Q: The target is a nucleotidyltransferase from an unclassified Nitratiruptor: MQQIIDTIVERFKNDSYLIILFGSYAAHKQHRDSNLDIYIVTKDNIFPNNWTQKSQIYLKYARKISDLQKIIPIDLIVHTQPMYKKFVELQSSFSKKIFQQGIVLWDAKLHKSG

The starting binder is a nanobody, numbered sequentially along its chain: QVQLQESGGGLVQAGGSLRLSCAASGYTSSIYGMGWYRQAPGKEREFVAAIPRDEGTSYADSVKGRFTISRDNAKNTVYLQMNSLKPEDTAVYYCAAARSYYNFSFYWGQGTQVTVSS

Predicted complex (target, then binder):
């Protein structure tokens, strides 16, 4: 499990400002069939406003881990920086699940060049 | 959560037609929209068509005018009518369901093979 998480971080860190593990794996309540829940903030400064733009951003990351999907189900959420800022400001129960209960796997501000 | 089941794939001659179906089951109230993607051998998965709840349908340029996406909300099912099929349409076709508008992530089906012979 940790090896899969490390692989995800290595594949995403250069294109991401933030990578967060959330859900059952972050809470240590996972079972055999649990999904691995990953939240990413990209370095993009665009707010996508249609399906095509959103899916292009999502697939850029999803295809980098398509081999890992065969090992474990991975639920991936991909936000650009403007989407992230709005999501944090919403303070929804879902945003709190990620930002208050999640485990930060990568933060470019803290891990930049070591 | 949500399960997606594709059907309707198969072998067809060039110029022919197929109709794909994707039925969603489980917690379907969280679905913002549904779409179709495809992956040919040795290529990356690519967008084909989408039918979101709150915006118009969209299509990849390569399928415009030949493919039509439609939806039956009562059955939580989307369809892809594929006409004037070409050998380059040969791929595994995946149904996708987006969970929410803002948190845009996908549930995926297992895929259905479409093979177009010349």
């Amino acid at each position: 499990m940790q090896q899969i998480i490390d692989t995800i971080v290595e594949r995403f860190k250069n294109d991401s400002y933030l990578i967060i593990l959330f859900g059952s794996y972050a809470a240590h309540k996972q079972h055999r069939d649990s999904n691995l829940d990953i939240y990413i903030v990209t370095k993009d400064n665009i707010f996508p406003n249609n399906w095509t733009q959103k899916s292009q951003i999502y697939l850029k990351y999803a295809r980098k881990i398509s081999d890992l999907q065969k090992i474990i189900p991975i639920d991936l959420i991909v936000h650009t920086q403007p989407m992230y800022k709005k999501f944090v400001e919403l303070q929804s129960s879902f945003s709190k699940k990620i930002f208050q209960q999640g485990i930060v796997l990568w933060d470019a501000k803290l891990h930049k060049s070591g | 959560q949500v399960q997606l089941q594709e059907s309707g794939g198969g072998l067809v001659q060039a110029g022919g037609s197929l109709r794909l179906s994707c039925a969603a089951s489980g917690y379907t109230s969280s679905i913002y929209g549904m779409g179709w993607y495809r992956q040919a051998p040795g290529k990356e998965r690519e967008f084909v068509a989408a039918i979101p709840r709150d915006e118009g349908t969209s299509y990849a340029d390569s399928v415009k005018g030949r493919f039509t996406i439609s939806r039956d909300n009562a059955k939580n099912t989307v369809y892809l009518q594929m006409n004037s099929l070409k050998p380059e349409d040969t791929a595994v076709y995946y149904c996708a369901a987006a969970r929410s508008y803002y948190n845009f992530s996908f549930y995926w089906g297992q895929g259905t093979q479409v093979t177009v012979s010349s």

How does it sit on the target?

A: All structures and outcomes here are computed predictions, untested by experiment. The target's Trp51 is surrounded by side chains from all three binder CDR loops and the framework. CDR3 also reaches the target's Tyr58, Ile77, His79 and Phe87, while the binder's Glu44 and Arg99 form salt bridges with target Arg63 and Asp75, respectively.

Q: Binder Pro52, in CDR2, rests against target Trp51. What does P52Y do?

A: It is predicted to bind far worse. No reliable pose emerges, perhaps because tyrosine is too bulky for the space or the loop needs proline's rigidity.

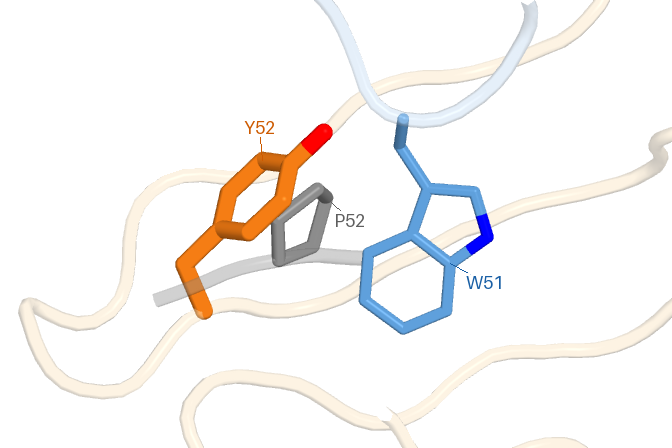
P52Y is shown by target Trp51, with the old side chain gray, the new one orange and the target blue. The close-ups each come from a single predicted structure, whose polar contacts are dashed; the text goes by what most predictions agree on, which may be fewer bonds.

Q: What about G35R+P52E+F104Y? Binder Gly35 grazes target Trp51, Pro52 lies against it, and Phe104 contacts target Trp51, Lys54 and Ser55.

A: This variant comes out far behind in the prediction, with no dependable placement. Crowding charges around a tryptophan may be costly, though the changes cannot be separated here.

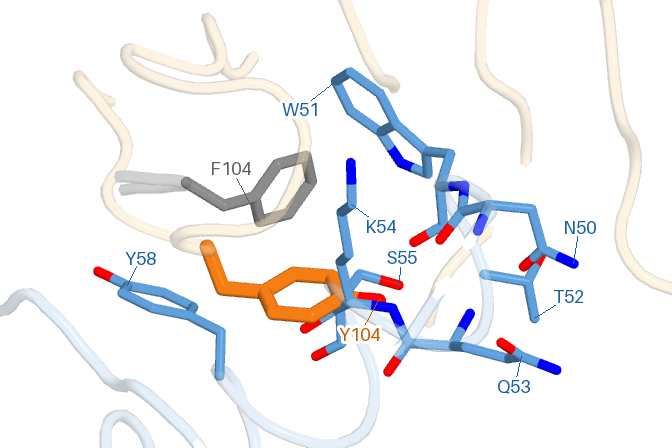
F104Y is shown near target Trp51, Lys54 and Ser55, with the variant laid onto the earlier pose.

Q: And P52F, replacing the proline beside target Trp51 with phenylalanine?

A: The modelled interaction gets much weaker, and the pose is uncertain. Since tyrosine fares similarly, its hydroxyl is probably not the problem.

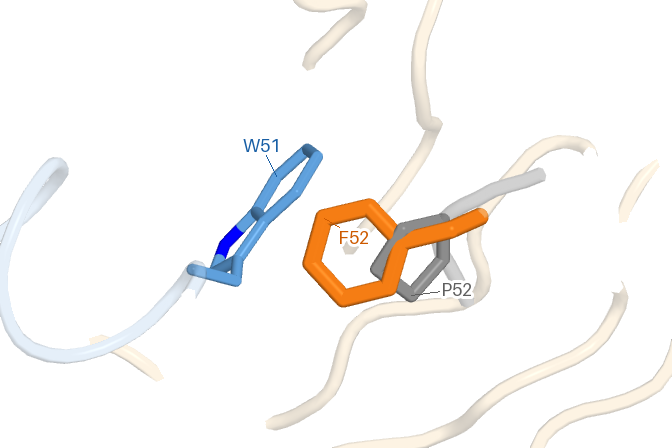
P52F is shown with target Trp51, laid onto the earlier pose.

Q: In CDR3, Tyr101 hydrogen-bonds to target Lys54, Tyr102 lies against target His79, Lys86, Phe87 and Leu90, and Asn103 meets target Ile77 and Phe94. How does Y101F+Y102K+N103S fare?

A: It is predicted to weaken binding. Ser103 keeps both neighbours, but Phe101 only brushes Lys54, and Lys102 hardly reaches His79 and Leu90. The thinner contact at those positions is a likely cause.

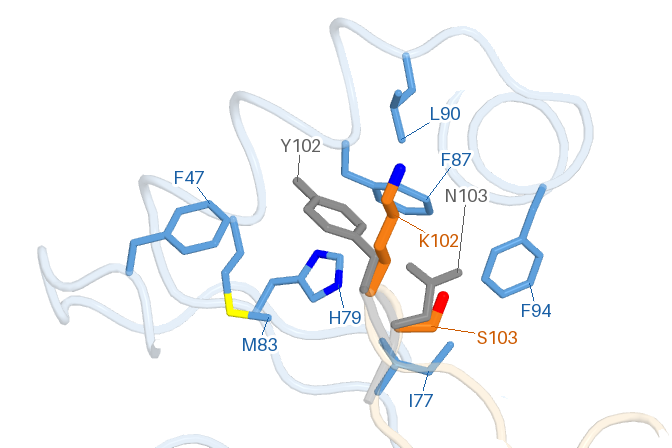
Y102K and N103S are shown with target Ile77, His79, Leu90 and Phe94.

Q: Binder Ala50 and Ala98 both touch target Trp51, and Asn103 touches target Ile77 and Phe94. What happens with A50L+A98L+N103V?

A: The variant is predicted to bind worse. The new residues keep those partners and some packing appears nearby, but binder Tyr37 loses its hydrogen bond to Trp51, and CDR3 loses packing against target Lys54 and Lys86. The leucines may nudge the tryptophan out of place.

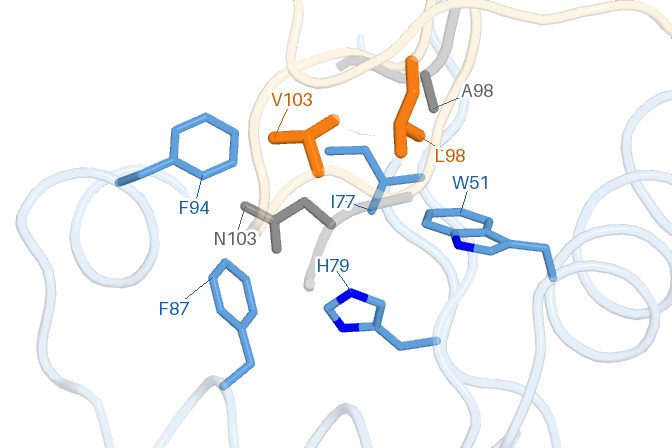
N103V and A98L are shown with target Trp51, Ile77 and Phe94.

Q: What does F104Y do alone, where the phenylalanine meets target Trp51, Lys54 and Ser55?

A: It comes out behind in the prediction. The pose is unreliable, so it is only an inference that the site cannot accommodate an added hydroxyl.

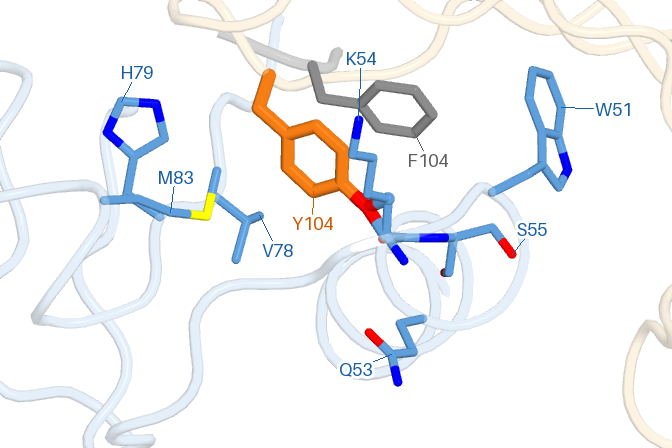
F104Y is shown with target Trp51, Lys54 and Ser55.

Q: P52R puts arginine where the binder's proline lies against target Trp51. What is the result?

A: The modelled interaction gets weaker. Arg52 still rests on Trp51, so the contacts do not explain the loss. As with the aromatic replacements, the loop may miss proline's compact, rigid ring.

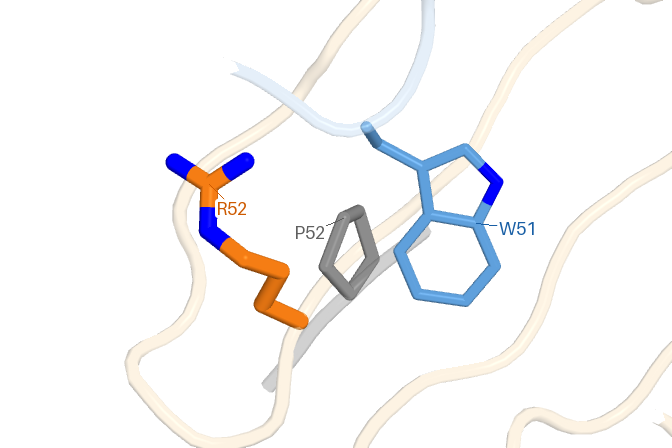
P52R is shown with target Trp51.

Q: Binder Gly35, in CDR1, makes only glancing contact with target Trp51. How about G35V?

A: That change is predicted to destabilize the complex, and no clear pose results. A branched side chain may take up room needed by the tryptophan or neighbouring binder residues.

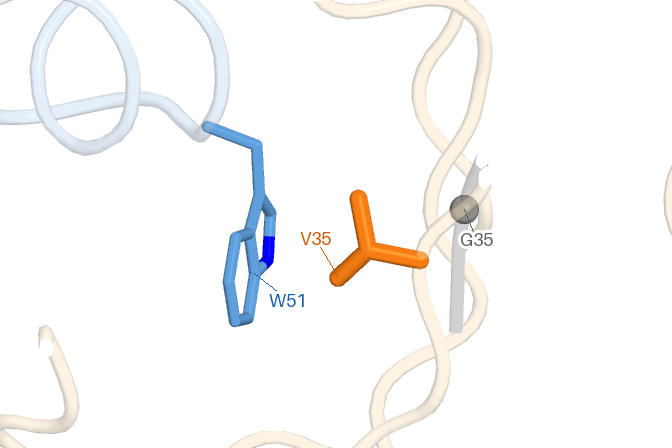
G35V is shown with target Trp51.

Q: Binder Gly33 also skims target Trp51, Phe104 meets target Trp51, Lys54 and Ser55, and Ser105 touches target Tyr58 and Ile77. What does G33D+F104Y+S105R do?

A: It is predicted to bind far worse, and its placement is uncertain. F104Y alone costs less, which suggests that one or both new charges add to the penalty beside these largely nonpolar side chains.

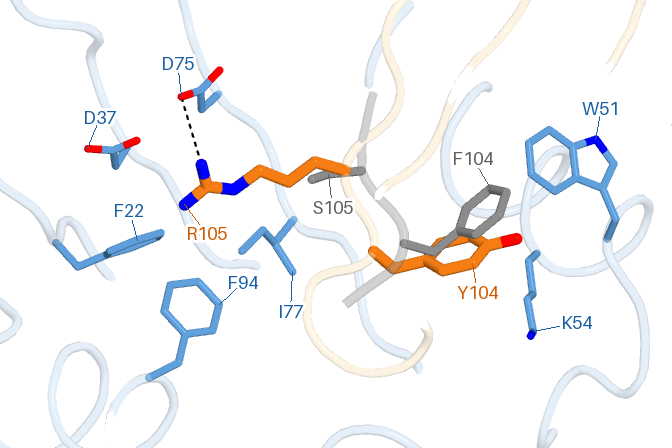
F104Y and S105R are shown with target Trp51, Lys54, Asp75 and Ile77.

Q: Binder Tyr102 lies against target His79, Lys86, Phe87 and Leu90, and hydrogen-bonds to His79 and the backbone of target Met83 and Phe87. What about Y102L?

A: Predicted binding is about the same, so the starting design remains the running best. Leu102 keeps the bond from its backbone to His79 and the packing against Phe87, while binder Asn103 gains a hydrogen bond to His79. That gain may offset the losses, or the tyrosine's other contacts may be worth little overall.

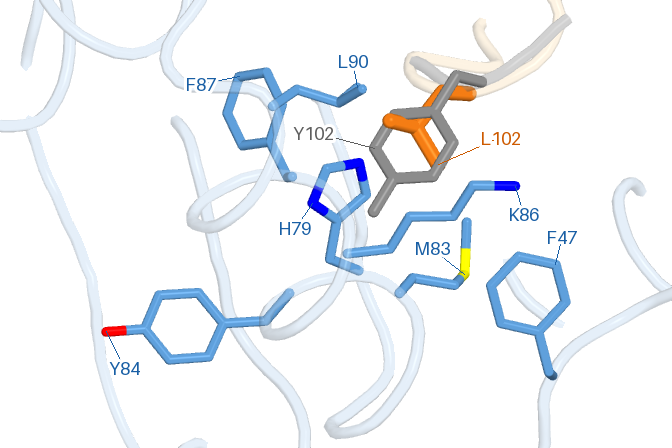
Y102L is shown with target His79, Met83, Lys86, Phe87 and Leu90.

Q: Phe106, in CDR3, sits against target Trp51, Ser55 and Tyr58. How does F106Y fare?

A: It is predicted to weaken binding greatly, leaving no trustworthy pose. A hydroxyl needs both room and a hydrogen-bond partner when buried, and this spot may offer neither.

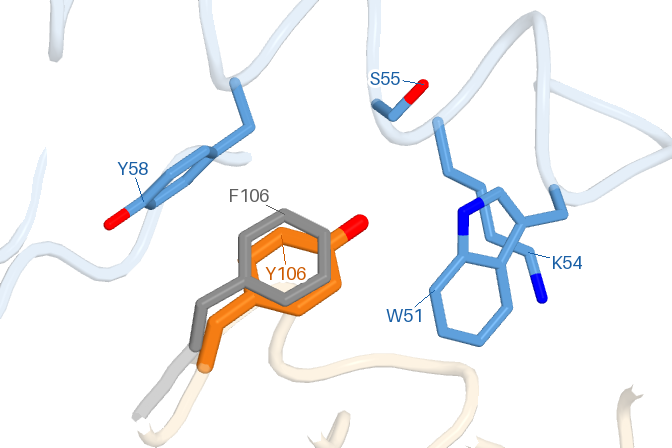
F106Y is shown with target Trp51, Ser55 and Tyr58.

Q: Binder Glu55 hydrogen-bonds to the backbone of target Trp51, Ala98 touches that tryptophan, and Tyr102 occupies the patch around target His79 and Phe87. What happens with E55R+A98K+Y102T?

A: The variant comes out far behind in the prediction and cannot be placed reliably. Removing a negative charge and adding two positive ones may repel target Lys54, and lysine may crowd Trp51, but no single change can be blamed.

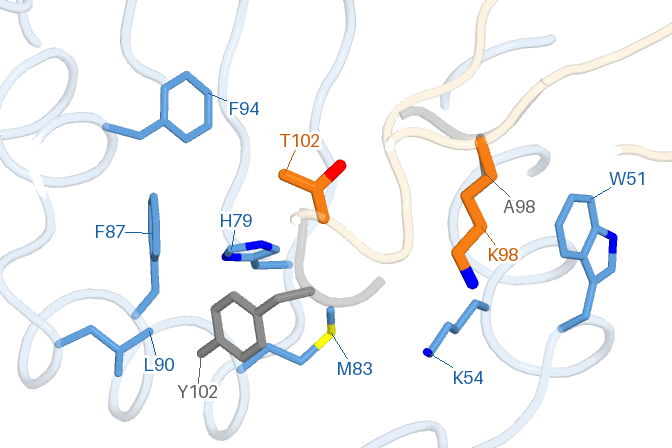
Y102T and A98K are shown with target Trp51, Lys54, His79 and Phe87, with the variant laid onto the earlier pose.

Q: Ala50, in CDR2, presses its methyl group against target Trp51. And A50G?

A: The modelled interaction gets weaker. Gly50 scarcely reaches the tryptophan, probably leaving a small gap. Leucine here also belongs to a variant that falls behind, so alanine may be close to the size that fits.

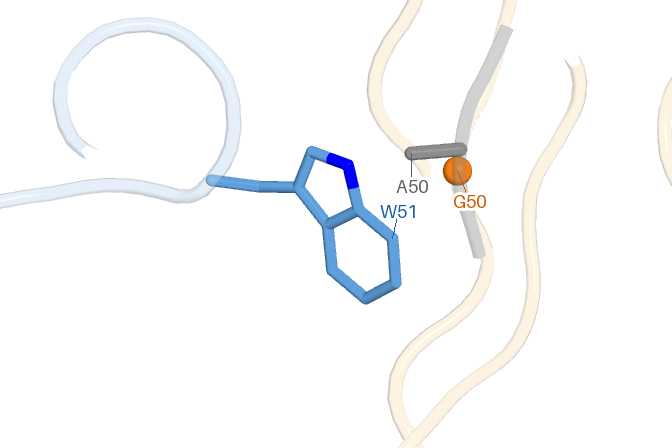
A50G is shown with target Trp51.

Q: What does Y102F do? The binder's tyrosine contacts target His79, Lys86, Phe87 and Leu90, with hydrogen bonds to the backbone of Met83 and Phe87.

A: It is predicted to bind better and becomes the running best. Phe102 gives up those two hydrogen bonds but keeps its neighbours and the bond from its own backbone to His79, and adds packing against target Phe47 and Met83. Binder Asn103 also bonds to His79, as it does with Y102L. The patch seems to favor a nonpolar side chain, and a ring probably fills it better than leucine.

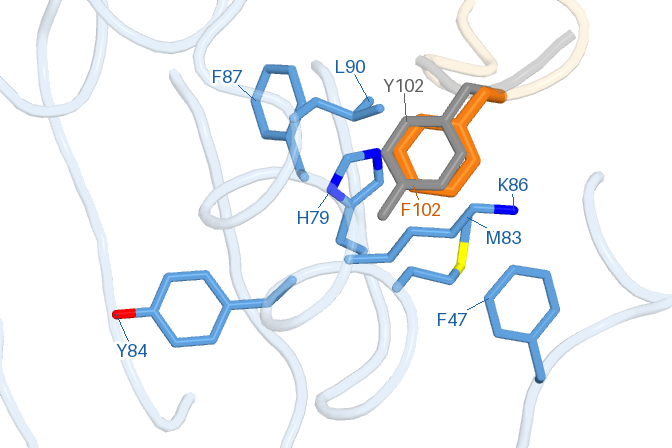
Y102F is shown with target Phe47, His79, Met83, Lys86, Phe87 and Leu90.

Q: With Y102F carried forward, binder Gly33 grazes target Trp51, Tyr101 touches and hydrogen-bonds to target Lys54, and Ser105 meets target Tyr58. How about G33K+Y101H+S105R?

A: These changes are predicted to destabilize the complex severely, with no settled pose. Like G33D+F104Y+S105R, this variant puts larger, charged residues at binder positions 33 and 105. Crowding or buried charge could explain both results, though neither separates the two positions.

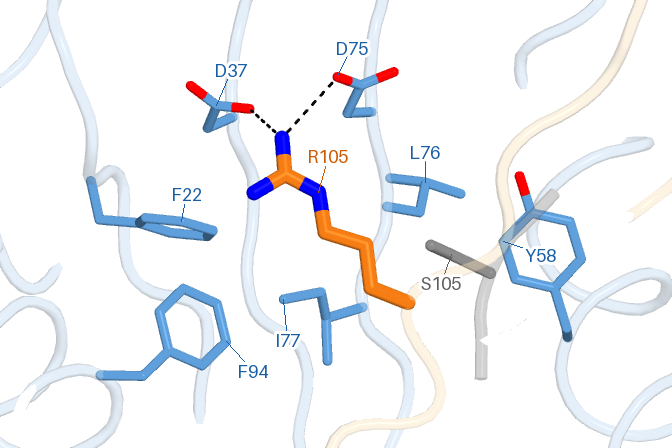
S105R is shown with target Tyr58, Asp75, Leu76 and Ile77.

Q: G33A adds a methyl group where the CDR1 glycine skims target Trp51. What follows?

A: The variant is predicted to bind worse than the running best. Ala33 does rest against Trp51, but binder Glu55 loses its hydrogen bond to that residue's backbone. Binder Phe104 trades target Trp51 and Ser55 for Tyr58 and Met83, and binder Ser105 gains a hydrogen bond to target Asp75. Even a methyl seems enough to disturb the fit around the tryptophan.

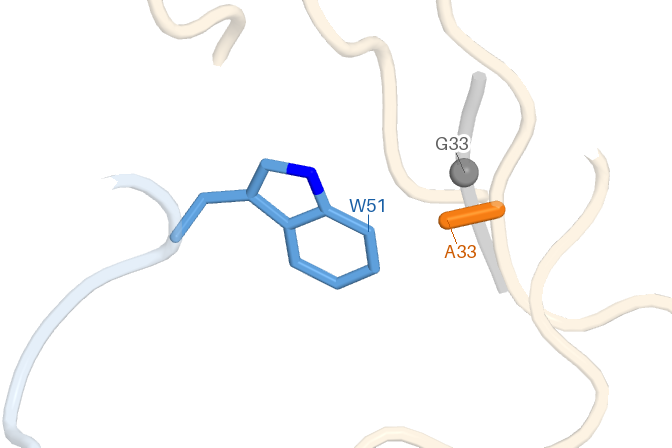
G33A is shown with target Trp51.

Q: Binder Pro52 touches target Trp51, Phe102 fills the patch around target His79 and Phe87, and Phe104 meets target Trp51, Lys54 and Ser55. What about P52F+F102I+F104D?

A: The modelled interaction gets far weaker. The binder adopts a different pose, with Phe52 against target Trp51 and Lys54, while Ile102 and Asp104 merely brush target Leu59. P52F alone is very costly in the starting design, and removing two CDR3 rings may contribute too.

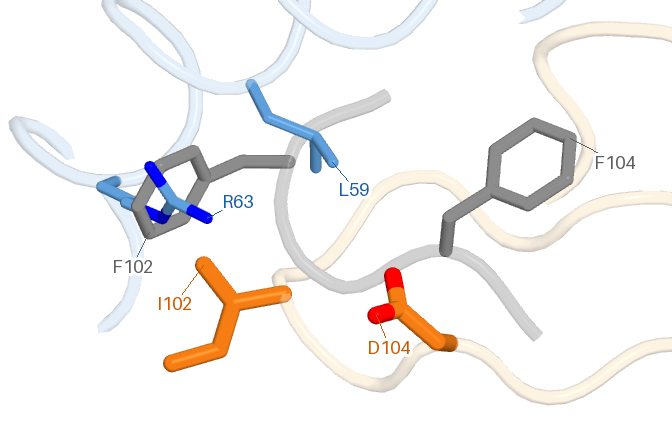
F102I and F104D are shown with target Leu59 and Arg63, with the old binder laid onto the new pose.

Q: In CDR3, Tyr101 lies against target Lys54 and bonds to it through its backbone, Ser105 touches target Tyr58, and Phe106 meets target Trp51, Ser55 and Tyr58. How does Y101S+S105I+F106L fare?

A: It comes out ahead in the prediction, and all three changes join the running best. Ser101 keeps the backbone bond and adds another hydrogen bond to Lys54. Ile105 reaches target Tyr58, Leu76 and Ile77, and Leu106 meets target Trp51, Tyr58 and Leu59. Binder Phe104 also gains contact with Tyr58, while Arg99 loses its salt bridge to target Asp75 and Asn103 leaves target Phe87. Broader nonpolar packing may outweigh those losses, but the credit cannot be divided among the changes.

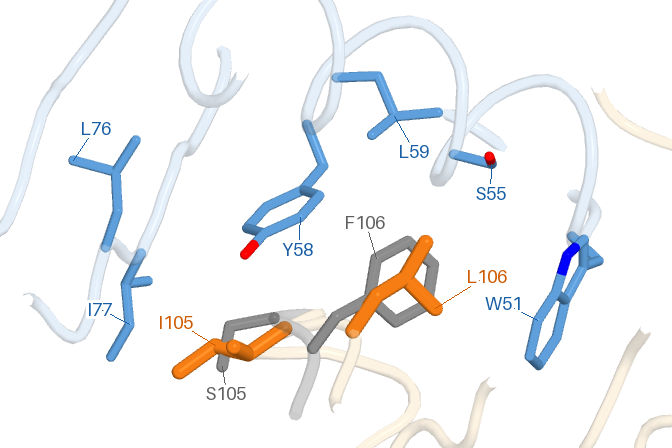
F106L and S105I are shown with target Trp51, Tyr58, Leu59, Leu76 and Ile77.

Q: Thr57, in CDR2, has no lasting contact with the target. What does T57I do?

A: It is predicted to strengthen binding and is kept. Ile57 makes no consistent contact either, so direct packing does not explain the gain. Nearby, binder Glu55 forms a salt bridge with target Lys54, while binder Ser101 loses its backbone bond to that lysine. The effect may come indirectly, through the shape of CDR2.

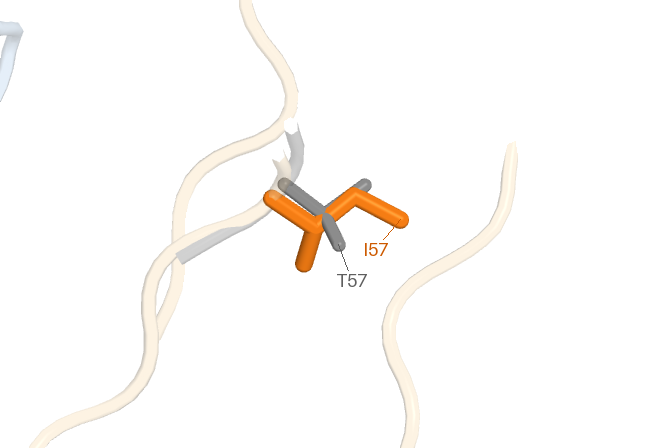
T57I is shown with no target residue close enough to be drawn.

Q: Which design is best overall?

A: The one carrying T57I+Y101S+Y102F+S105I+F106L, which has a confidently modelled interface and is predicted to bind far better than the start. Its sequence is: QVQLQESGGGLVQAGGSLRLSCAASGYTSSIYGMGWYRQAPGKEREFVAAIPRDEGISYADSVKGRFTISRDNAKNTVYLQMNSLKPEDTAVYYCAAARSSFNFILYWGQGTQVTVSS

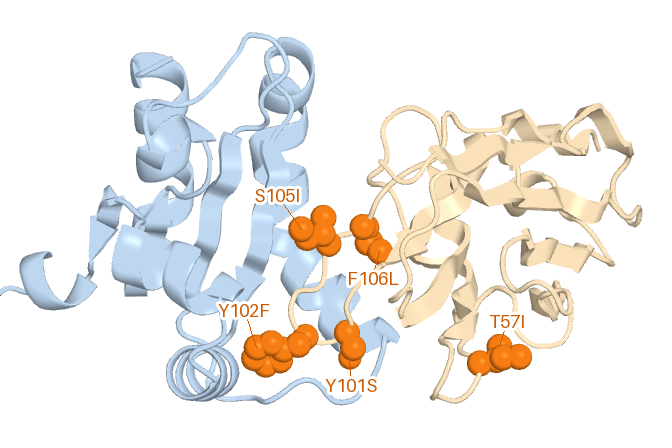
The final complex is shown with the target pale blue, the binder pale orange and the changed side chains as orange spheres.

Q: What does this target want from a binder?

A: The predictions favor a snug pocket for target Trp51, with binder Gly33 and Gly35 leaving room, compact Ala50, Pro52 and Ala98 lining it, and Tyr32, Phe47 and Phe104 supplying aromatic walls. Binder Tyr37 and Glu55 hold the tryptophan with hydrogen bonds.

Along CDR3 they favor nonpolar side chains: phenylalanine at 102 for the patch around target His79, Met83 and Phe87, and isoleucine at 105 and leucine at 106 around target Tyr58, the latter two judged only together with serine at 101. Polar contacts complete the interface, with binder Glu55 and Ser101 meeting target Lys54, Asn103 meeting target His79, and Glu44 meeting target Arg63.

They disfavor enlarging the small residues around Trp51, trimming binder Ala50, and adding a hydroxyl to a ring at binder position 104 or 106. Variants that bring new charges to the tryptophan pocket or the nonpolar patches are also consistently predicted to bind worse.